Designing a minibinder against a bacterial ScyD/ScyE family protein

The target is a bacterial protein of the ScyD/ScyE family, possibly a single domain of it. Its binding site combines a face of beta strands with the surrounding loops.

Target sequence: MTGPNPIRKRQEFDNGLYVLESMTAPGFPGPEQFGTGRIVRIEHSGAQRTIASGLTFPTAMTFGPDGALYVSNIGFGVPIPGAGQIVRVEVTD

Starting binder, 85 residues: SEMEKKFYEQLDKMMDVTAEYLEKIKYLNKKEFEKVLKEFEKEIAKLKKELLEIVKDDKELQKIAEMFAIMFIGDVILFYEAMRS

Co-folded model of the target and the binder:
Amino acid sequence: MTGPNPIRKRQEFDNGLYVLESMTAPGFPGPEQFGTGRIVRIEHSGAQRTIASGLTFPTAMTFGPDGALYVSNIGFGVPIPGAGQIVRVEVTD
Amino acid sequence: SEMEKKFYEQLDKMMDVTAEYLEKIKYLNKKEFEKVLKEFEKEIAKLKKELLEIVKDDKELQKIAEMFAIMFIGDVILFYEAMRS
Repeated sequence: MTGPNPIRKRQEFDNGLYVLESMTAPGFPGPEQFGTGRIVRIEHSGAQRTIASGLTFPTAMTFGPDGALYVSNIGFGVPIPGAGQIVRVEVTD
Repeated sequence: SEMEKKFYEQLDKMMDVTAEYLEKIKYLNKKEFEKVLKEFEKEIAKLKKELLEIVKDDKELQKIAEMFAIMFIGDVILFYEAMRS
């Protein structure tokens, strides 16, 4: 294994810094990564608060007009555009 | 490996482009969205070709590259439908 999670995206939103981790198991994309994806919010202390977990290959996140976080899930297991899932998460302080 | 590093760097670029388009589509009507989606599809297709070149000698990574490209297009479509108001 050459290192920790190689797909890790930081995105600053109006309400904080969020990190999307597509895979948290060692190695390449594959069945070992199913259910290992997560979204964390970075607290001012530097601590991570888990916003969503148990995701499979989340590749994108953004806050919608309703103020909730939308996250892609199970994208890799569904090879047809538009066939995956979007998880809607209400983020509270 | 060097191929593995380049593969993830290209995926990171594709994820950045996807994130940019997710911001663009939030308030678009259907006609505007369809136009922007076609632009995104063209950009992703170009990036996918570059990704496939990086992994041209690895059939498993080629399959993963094809699936990621489909997933990114799916992201934009599904986010638009989910966030529409």

The binder meets the site mainly through helices 1 and 3, which lie across target strand residues such as K9, T62, Y70 and I86 and loop residues such as F28, P29 and P81. All structures and binding effects here are inferred by computation, and none has been measured. Mutations always refer to the binder, and each trial is compared with the parent sequence, the best design so far.

Problem 1. In helix 3, L61 rests on target F28 and I64 on target P29. What does L61Y+I64K do?

Solution. Predicted affinity hardly moves, and the parent sequence stays. Neither new side chain keeps a steady hold on the target, which suggests that the old loop contacts contribute little or are compensated elsewhere.

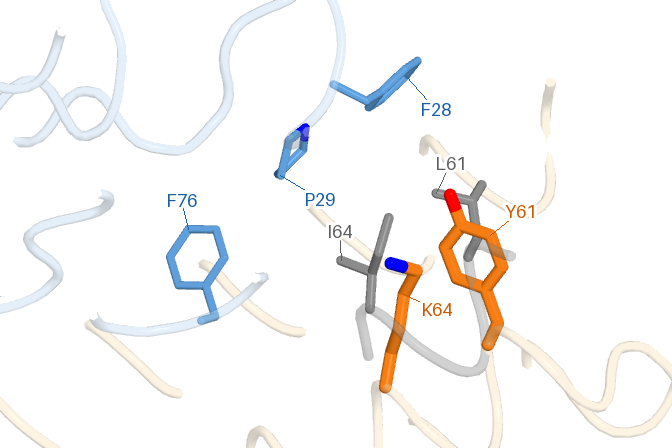
L61Y+I64K near target F28, P29 and F76, with old side chains gray, new ones orange and target residues blue, as in all the close-ups. Dashes in these pictures mark polar contacts in a single prediction; the discussion ignores those that don't recur across predictions.

Problem 2. L22 in helix 1 lies against target T62, and I70 in helix 3 against target P81. How does L22R+I70G fare?

Solution. The modelled interaction gets much weaker, and the pair is dropped. No reliable bound arrangement emerges. Putting a charge into a nonpolar contact could be responsible, as could stripping a helix position down to flexible glycine.

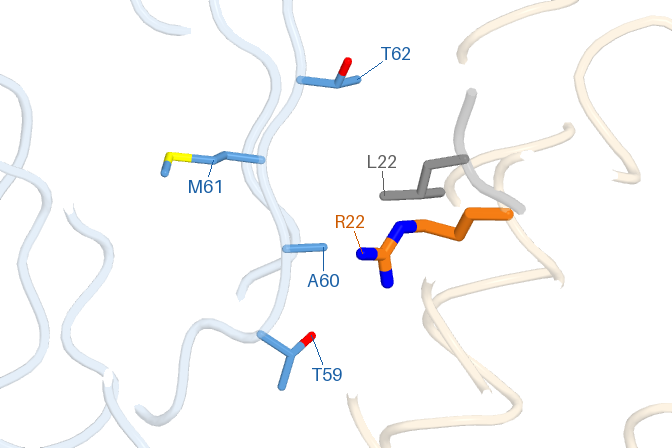
L22R beside target T59, A60, M61 and T62.

Problem 3. G74 in helix 3 only grazes target G82. What follows from G74N?

Solution. It is predicted to improve binding and enters the parent sequence. N74 hydrogen bonds to the backbone of target I80, G82 and A83 and nestles against P81 and G82. Its amide can both donate and accept hydrogen bonds, which probably suits the exposed backbone of this loop.

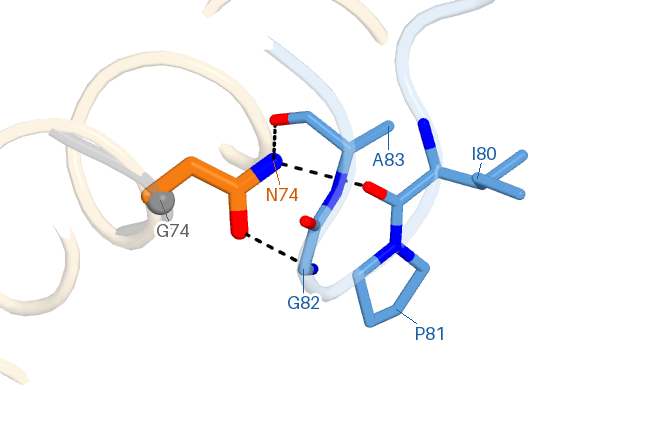
G74N with target I80, P81, G82 and A83.

Problem 4. Binder L22 touches target T62, and its neighbor E23 hydrogen bonds to the same threonine. What is the effect of L22A+E23I?

Solution. Predicted affinity falls, so the parent sequence is kept. A22 and I23 only brush T62. Alanine is short and isoleucine has no polar group, so lost packing, the lost hydrogen bond or both may explain it.

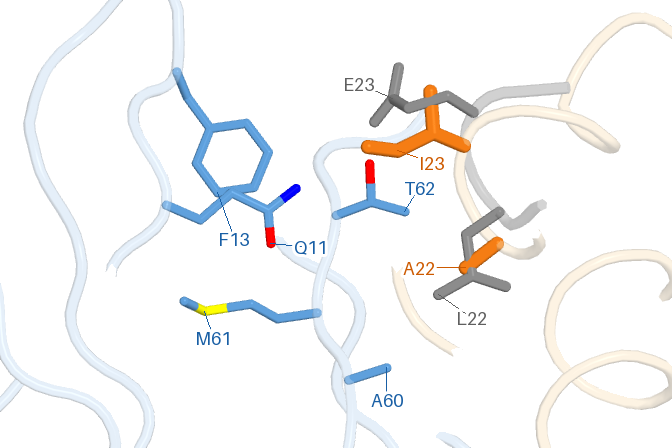
L22A+E23I near target Q11, F13 and T62.

Problem 5. With binder L22 resting on target T62, what does L22K do alone?

Solution. It is predicted to be severely damaging and is discarded. The model cannot place the binder with confidence. Together with the arginine and alanine trials, this suggests that position 22 needs a sizeable nonpolar side chain, and that a positive charge is costly here.

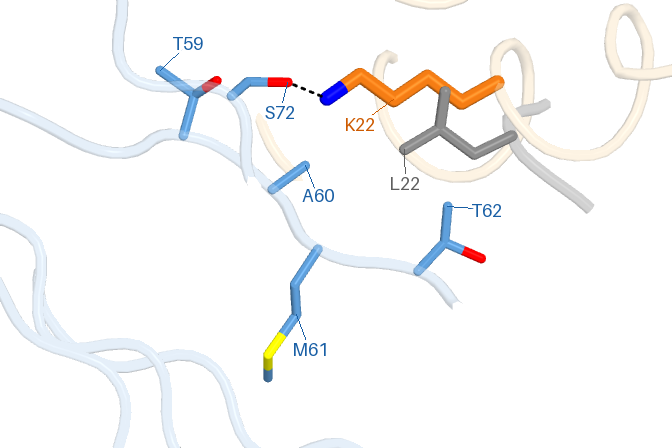
L22K with target T59, A60, M61, T62 and S72.

Problem 6. D16 in helix 1 forms a salt bridge with target K9. How does D16L compare?

Solution. The mutation is predicted to impair binding and is not kept. L16 still touches K9 but cannot pair with its charge, and the salt bridge from binder D12 disappears too. The lysine appears to prefer acidic partners.

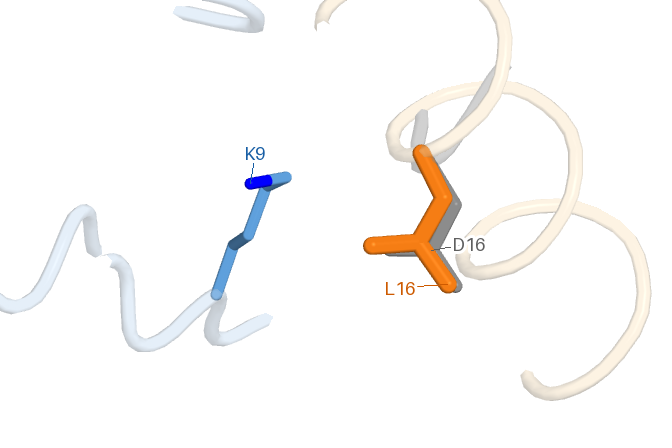
D16L next to target K9.

Problem 7. In the parent sequence, L11 of helix 1 makes only a glancing contact with target I7. What happens with L11Y?

Solution. The modelled interaction gets weaker, and leucine stays. Y11 reaches target I7 and M23, but binder F68 loses target I7 and T59, and binder I70 loses target I80. The larger ring may make its contacts at the expense of helix 3.

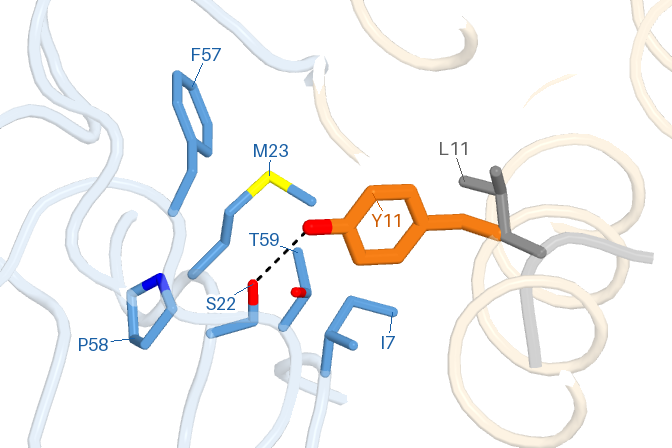
L11Y among target I7, M23, F57 and T59.

Problem 8. T18 in helix 1 skims target A60. In helix 3, E60 has no lasting contact, while F79 covers target A60, M61, T62, Y70, V71, S72 and I86. What does T18V+E60K+F79M do?

Solution. Predicted affinity rises, and all three mutations join the parent sequence. V18 skims target A60, K60 grazes target F28, and M79 lies against target A60, Y70, V71 and I86. Flexible methionine might fit the strands more comfortably, but the contacts do not explain the gain, and no single mutation can be credited.

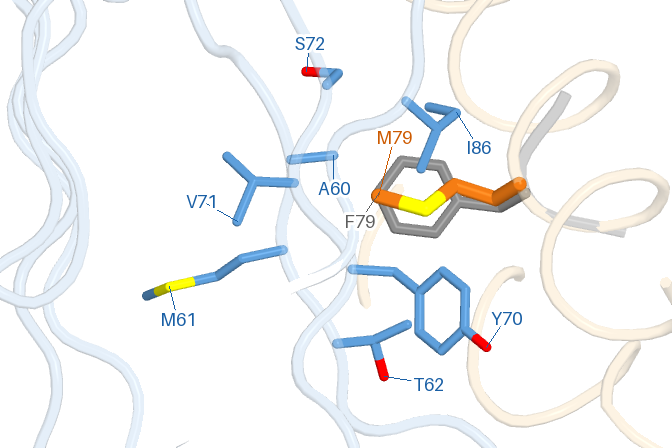
F79M over target A60, Y70, V71, I86 and their neighbors.

Problem 9. Binder L11 brushes target I7, D12 forms a salt bridge with target K9, and F72 in helix 3 rests on target T59. What comes of L11A+D12E+F72Y?

Solution. The combination is predicted to be harmful and is set aside. A11 has no steady partner, E12 gives up K9 and only skims target R8, and Y72 hardly reaches T59. Any of these losses could matter. Keeping the negative charge at position 12 does not preserve its salt bridge in this variant.

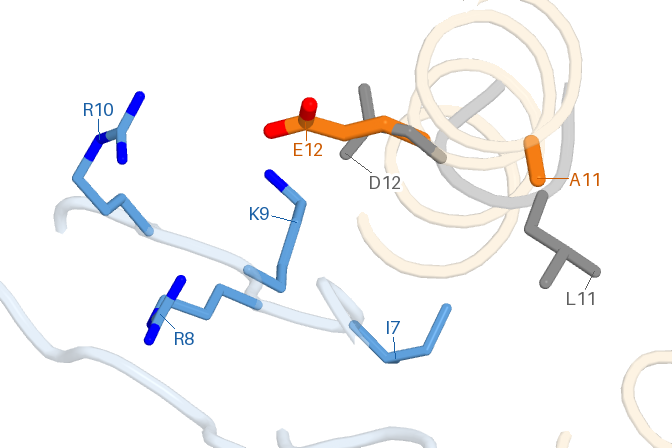
L11A+D12E near target I7, R8, K9 and R10.

Problem 10. Binder M79 sits on target A60, Y70, V71 and I86. What does M79R do?

Solution. Predicted affinity falls sharply, so methionine remains. No dependable binding geometry is found. This largely nonpolar patch accommodates phenylalanine and methionine, but probably offers nothing to offset burying arginine's charge.

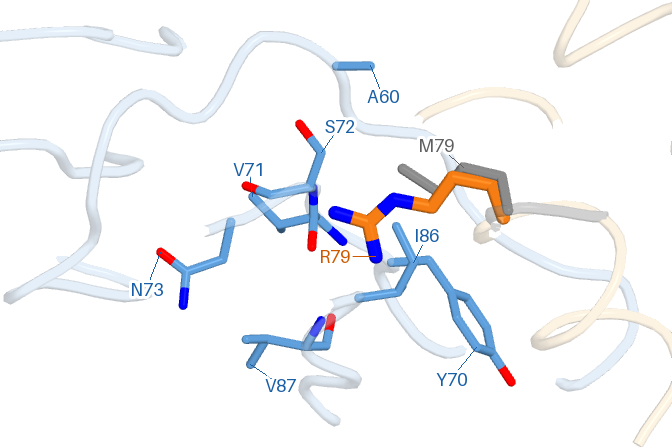
M79R laid onto the earlier design's pose, near target A60, Y70, V71 and I86.

Problem 11. K5 in helix 1 has no persistent target contact. How does K5R fare?

Solution. It is predicted to be harmless but brings no clear gain, and the parent sequence stands. R5 also stays clear of the target, as expected for a swap of like charges outside the interface.

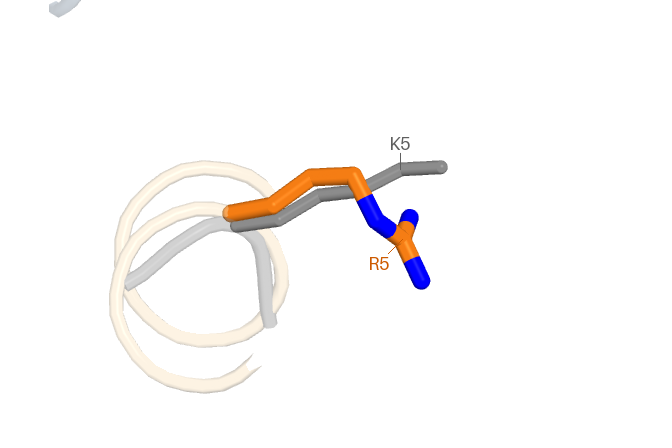
K5R, with no target residue close enough to draw.

Problem 12. Binder N74 hydrogen bonds to the backbone of target I80, G82 and A83, and M79 contacts target A60, Y70, V71 and I86. What is the effect of N74G+M79F?

Solution. The pair is predicted to impair binding and is not adopted. G74 lets go of the loop, while F79 regains target M61, T62 and S72. The missing hydrogen bonds are a plausible cause, though this trial cannot separate the two positions.

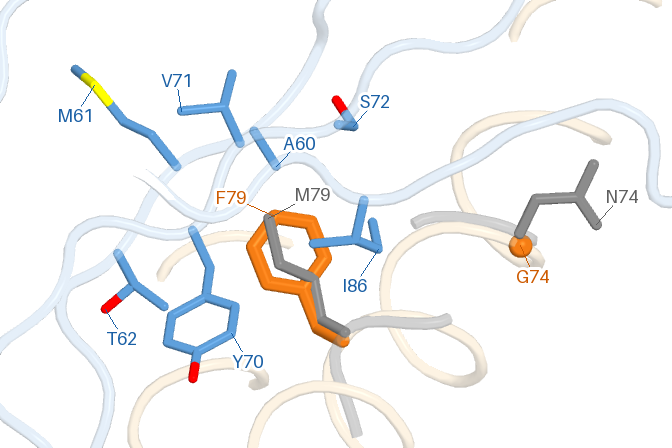
N74G+M79F with target A60, M61, T62, Y70, V71, S72 and I86.

Problem 13. In helix 3, D75 hydrogen bonds to target T59 and S72 and touches A60, while L78 lies against target G84 and I86. What does D75E+L78P do?

Solution. The pair is predicted to be tolerated, and the parent sequence is unchanged. E75 keeps the bonds to T59 and S72, and P78 touches target F76 and I86. Proline usually strains a helix, but the retained carboxylate and nonpolar contact may be enough here.

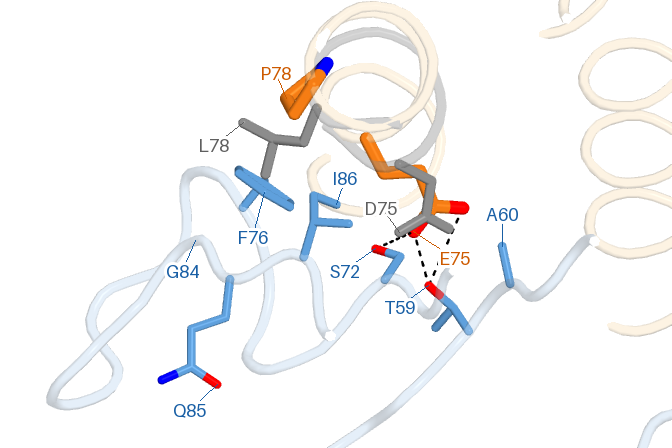
D75E+L78P near target T59, S72, F76, G84 and I86.

Problem 14. R84, at the end of helix 3, has no regular partner on the target. What happens with R84N?

Solution. The modelled interaction stays about the same, and arginine is retained. N84 finds no partner either, so this position probably contributes little.

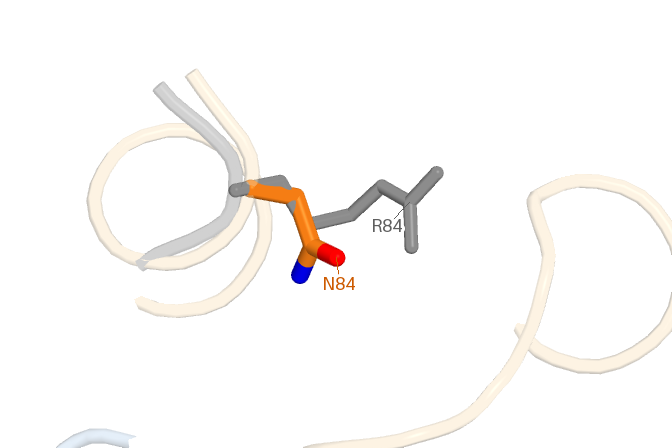
R84N, with no target residue within drawing range.

Problem 15. K26 in helix 1 hydrogen bonds to target T62 and the backbone of F63, and binder D75 to target T59 and S72. How does K26L+D75K compare?

Solution. It is predicted to be highly damaging and is dropped. The binder's placement becomes uncertain. Leucine cannot make lysine's side-chain hydrogen bonds, and lysine cannot accept them from hydroxyls as aspartate and glutamate do. Either change could be responsible.

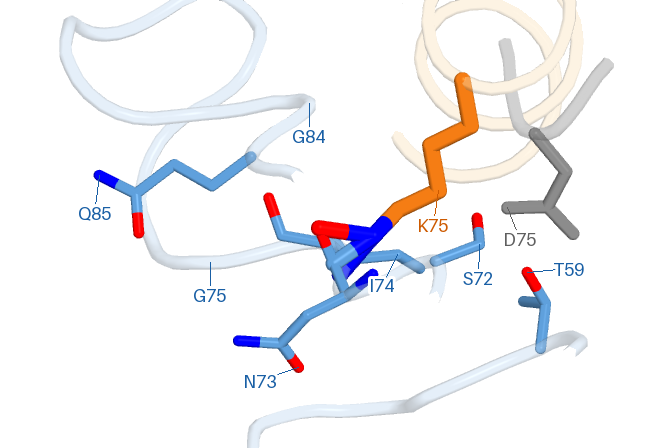
D75K near target T59, S72, N73 and I74.

Problem 16. In helix 3, I64 touches target P29, and F68 touches target I7, P29 and T59. What follows from I64Y+F68M?

Solution. The modelled interaction gets stronger, and both mutations pass into the parent sequence. Y64 meets target P4, F28 and F57, and M68 meets target I7, F57 and T59. Binder Y8 also gains a hydrogen bond to the backbone of target N5. Tyrosine plausibly suits this cluster of rings, with pliable methionine fitting alongside, but neither is tested alone.

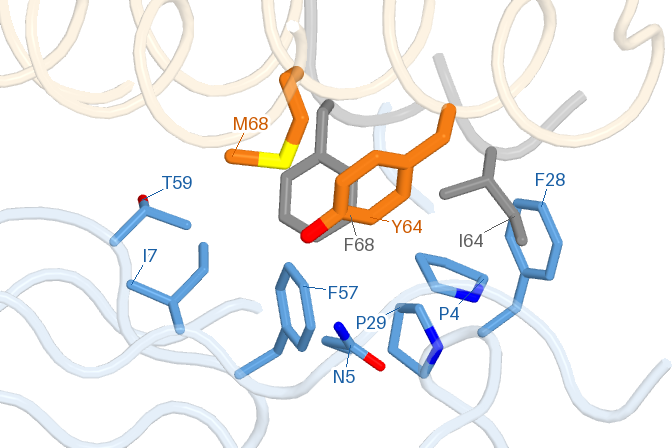
I64Y+F68M among target P4, I7, F28, P29, F57 and T59.

Problem 17. Binder N74 hydrogen bonds to the backbone of target I80, G82 and A83 and lies against P81. What does N74G do alone?

Solution. Predicted affinity falls, and asparagine stays. G74 has no stable contact, and binder M67 and I70 lose contacts with target P79 and I80, respectively. This single reversal supports the inference that N74 anchors the loop.

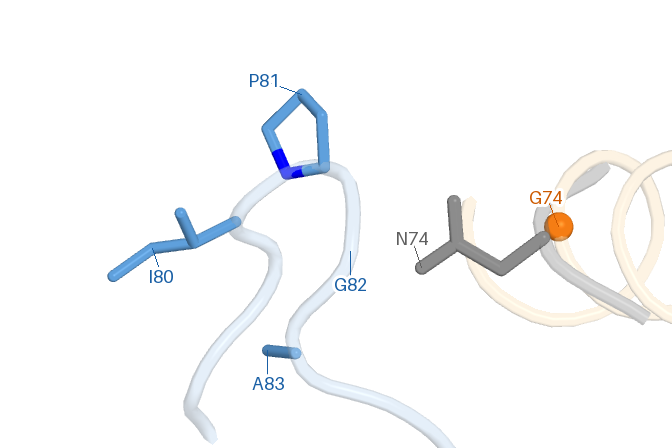
N74G beside target I80, P81, G82 and A83.

Problem 18. In helix 1, Y8 touches target N5 and hydrogen bonds to its backbone, and V18 grazes target A60. Binder L78 rests on target G84 and I86. What does Y8E+V18S+L78M do?

Solution. The set is predicted to be harmful and is not carried forward. E8 and M78 keep the same partners, while S18 drifts from A60. Binder D12 loses some contact with target K9, and Y64 loses target F57. Reduced nonpolar bulk in helix 1 may be involved, but the cause is unresolved.

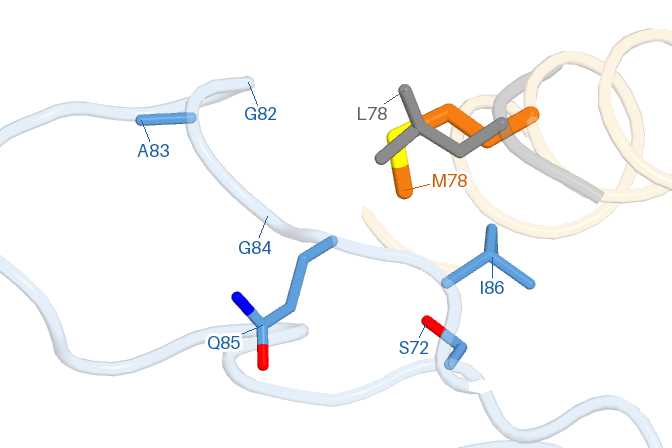
L78M near target G84, Q85 and I86.

The best design overall comes from trial 16 and carries T18V+E60K+I64Y+F68M+G74N+F79M. It is predicted to bind far better than the starting design, with a confidently modelled interface.

Final sequence: SEMEKKFYEQLDKMMDVVAEYLEKIKYLNKKEFEKVLKEFEKEIAKLKKELLEIVKDDKKLQKYAEMMAIMFINDVILMYEAMRS

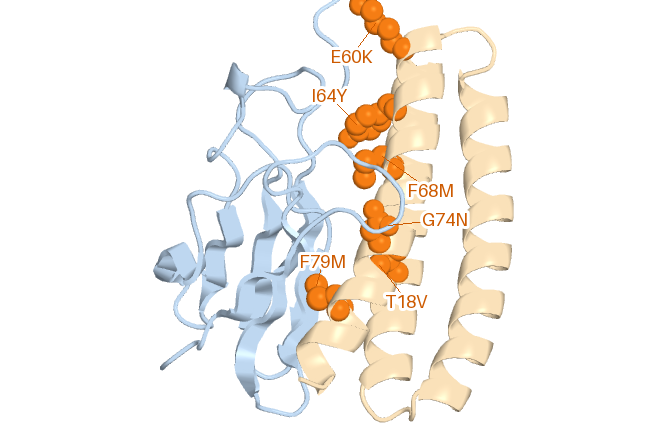
The whole final complex, with the target pale blue, the binder pale orange and side chains that differ from the start as orange spheres.

For this target, the predictions favor nonpolar packing held in place by well-positioned polar groups. On the strands, they favor leucine at binder position 22 against target T62 and a large nonpolar residue at 79, methionine in the best design, over target A60, Y70, V71 and I86. Binder Y64 and M68 are favored as a pair around target F28 and F57.

The best-supported polar anchor is binder N74, bonded to the backbone of target I80, G82 and A83. The predictions also favor keeping binder D12 and D16 facing target K9, an acid at 75 facing target T59 and S72, and E23 and K26 by target T62 and F63, although only D16 among these is tested alone.

They disfavor positive charge at binder positions 22 and 79, and possibly 75, along with glycine at 74, leucine at 16 and tyrosine at 11. Positions 5 and 84 make no steady target contact and appear indifferent to the swaps tried.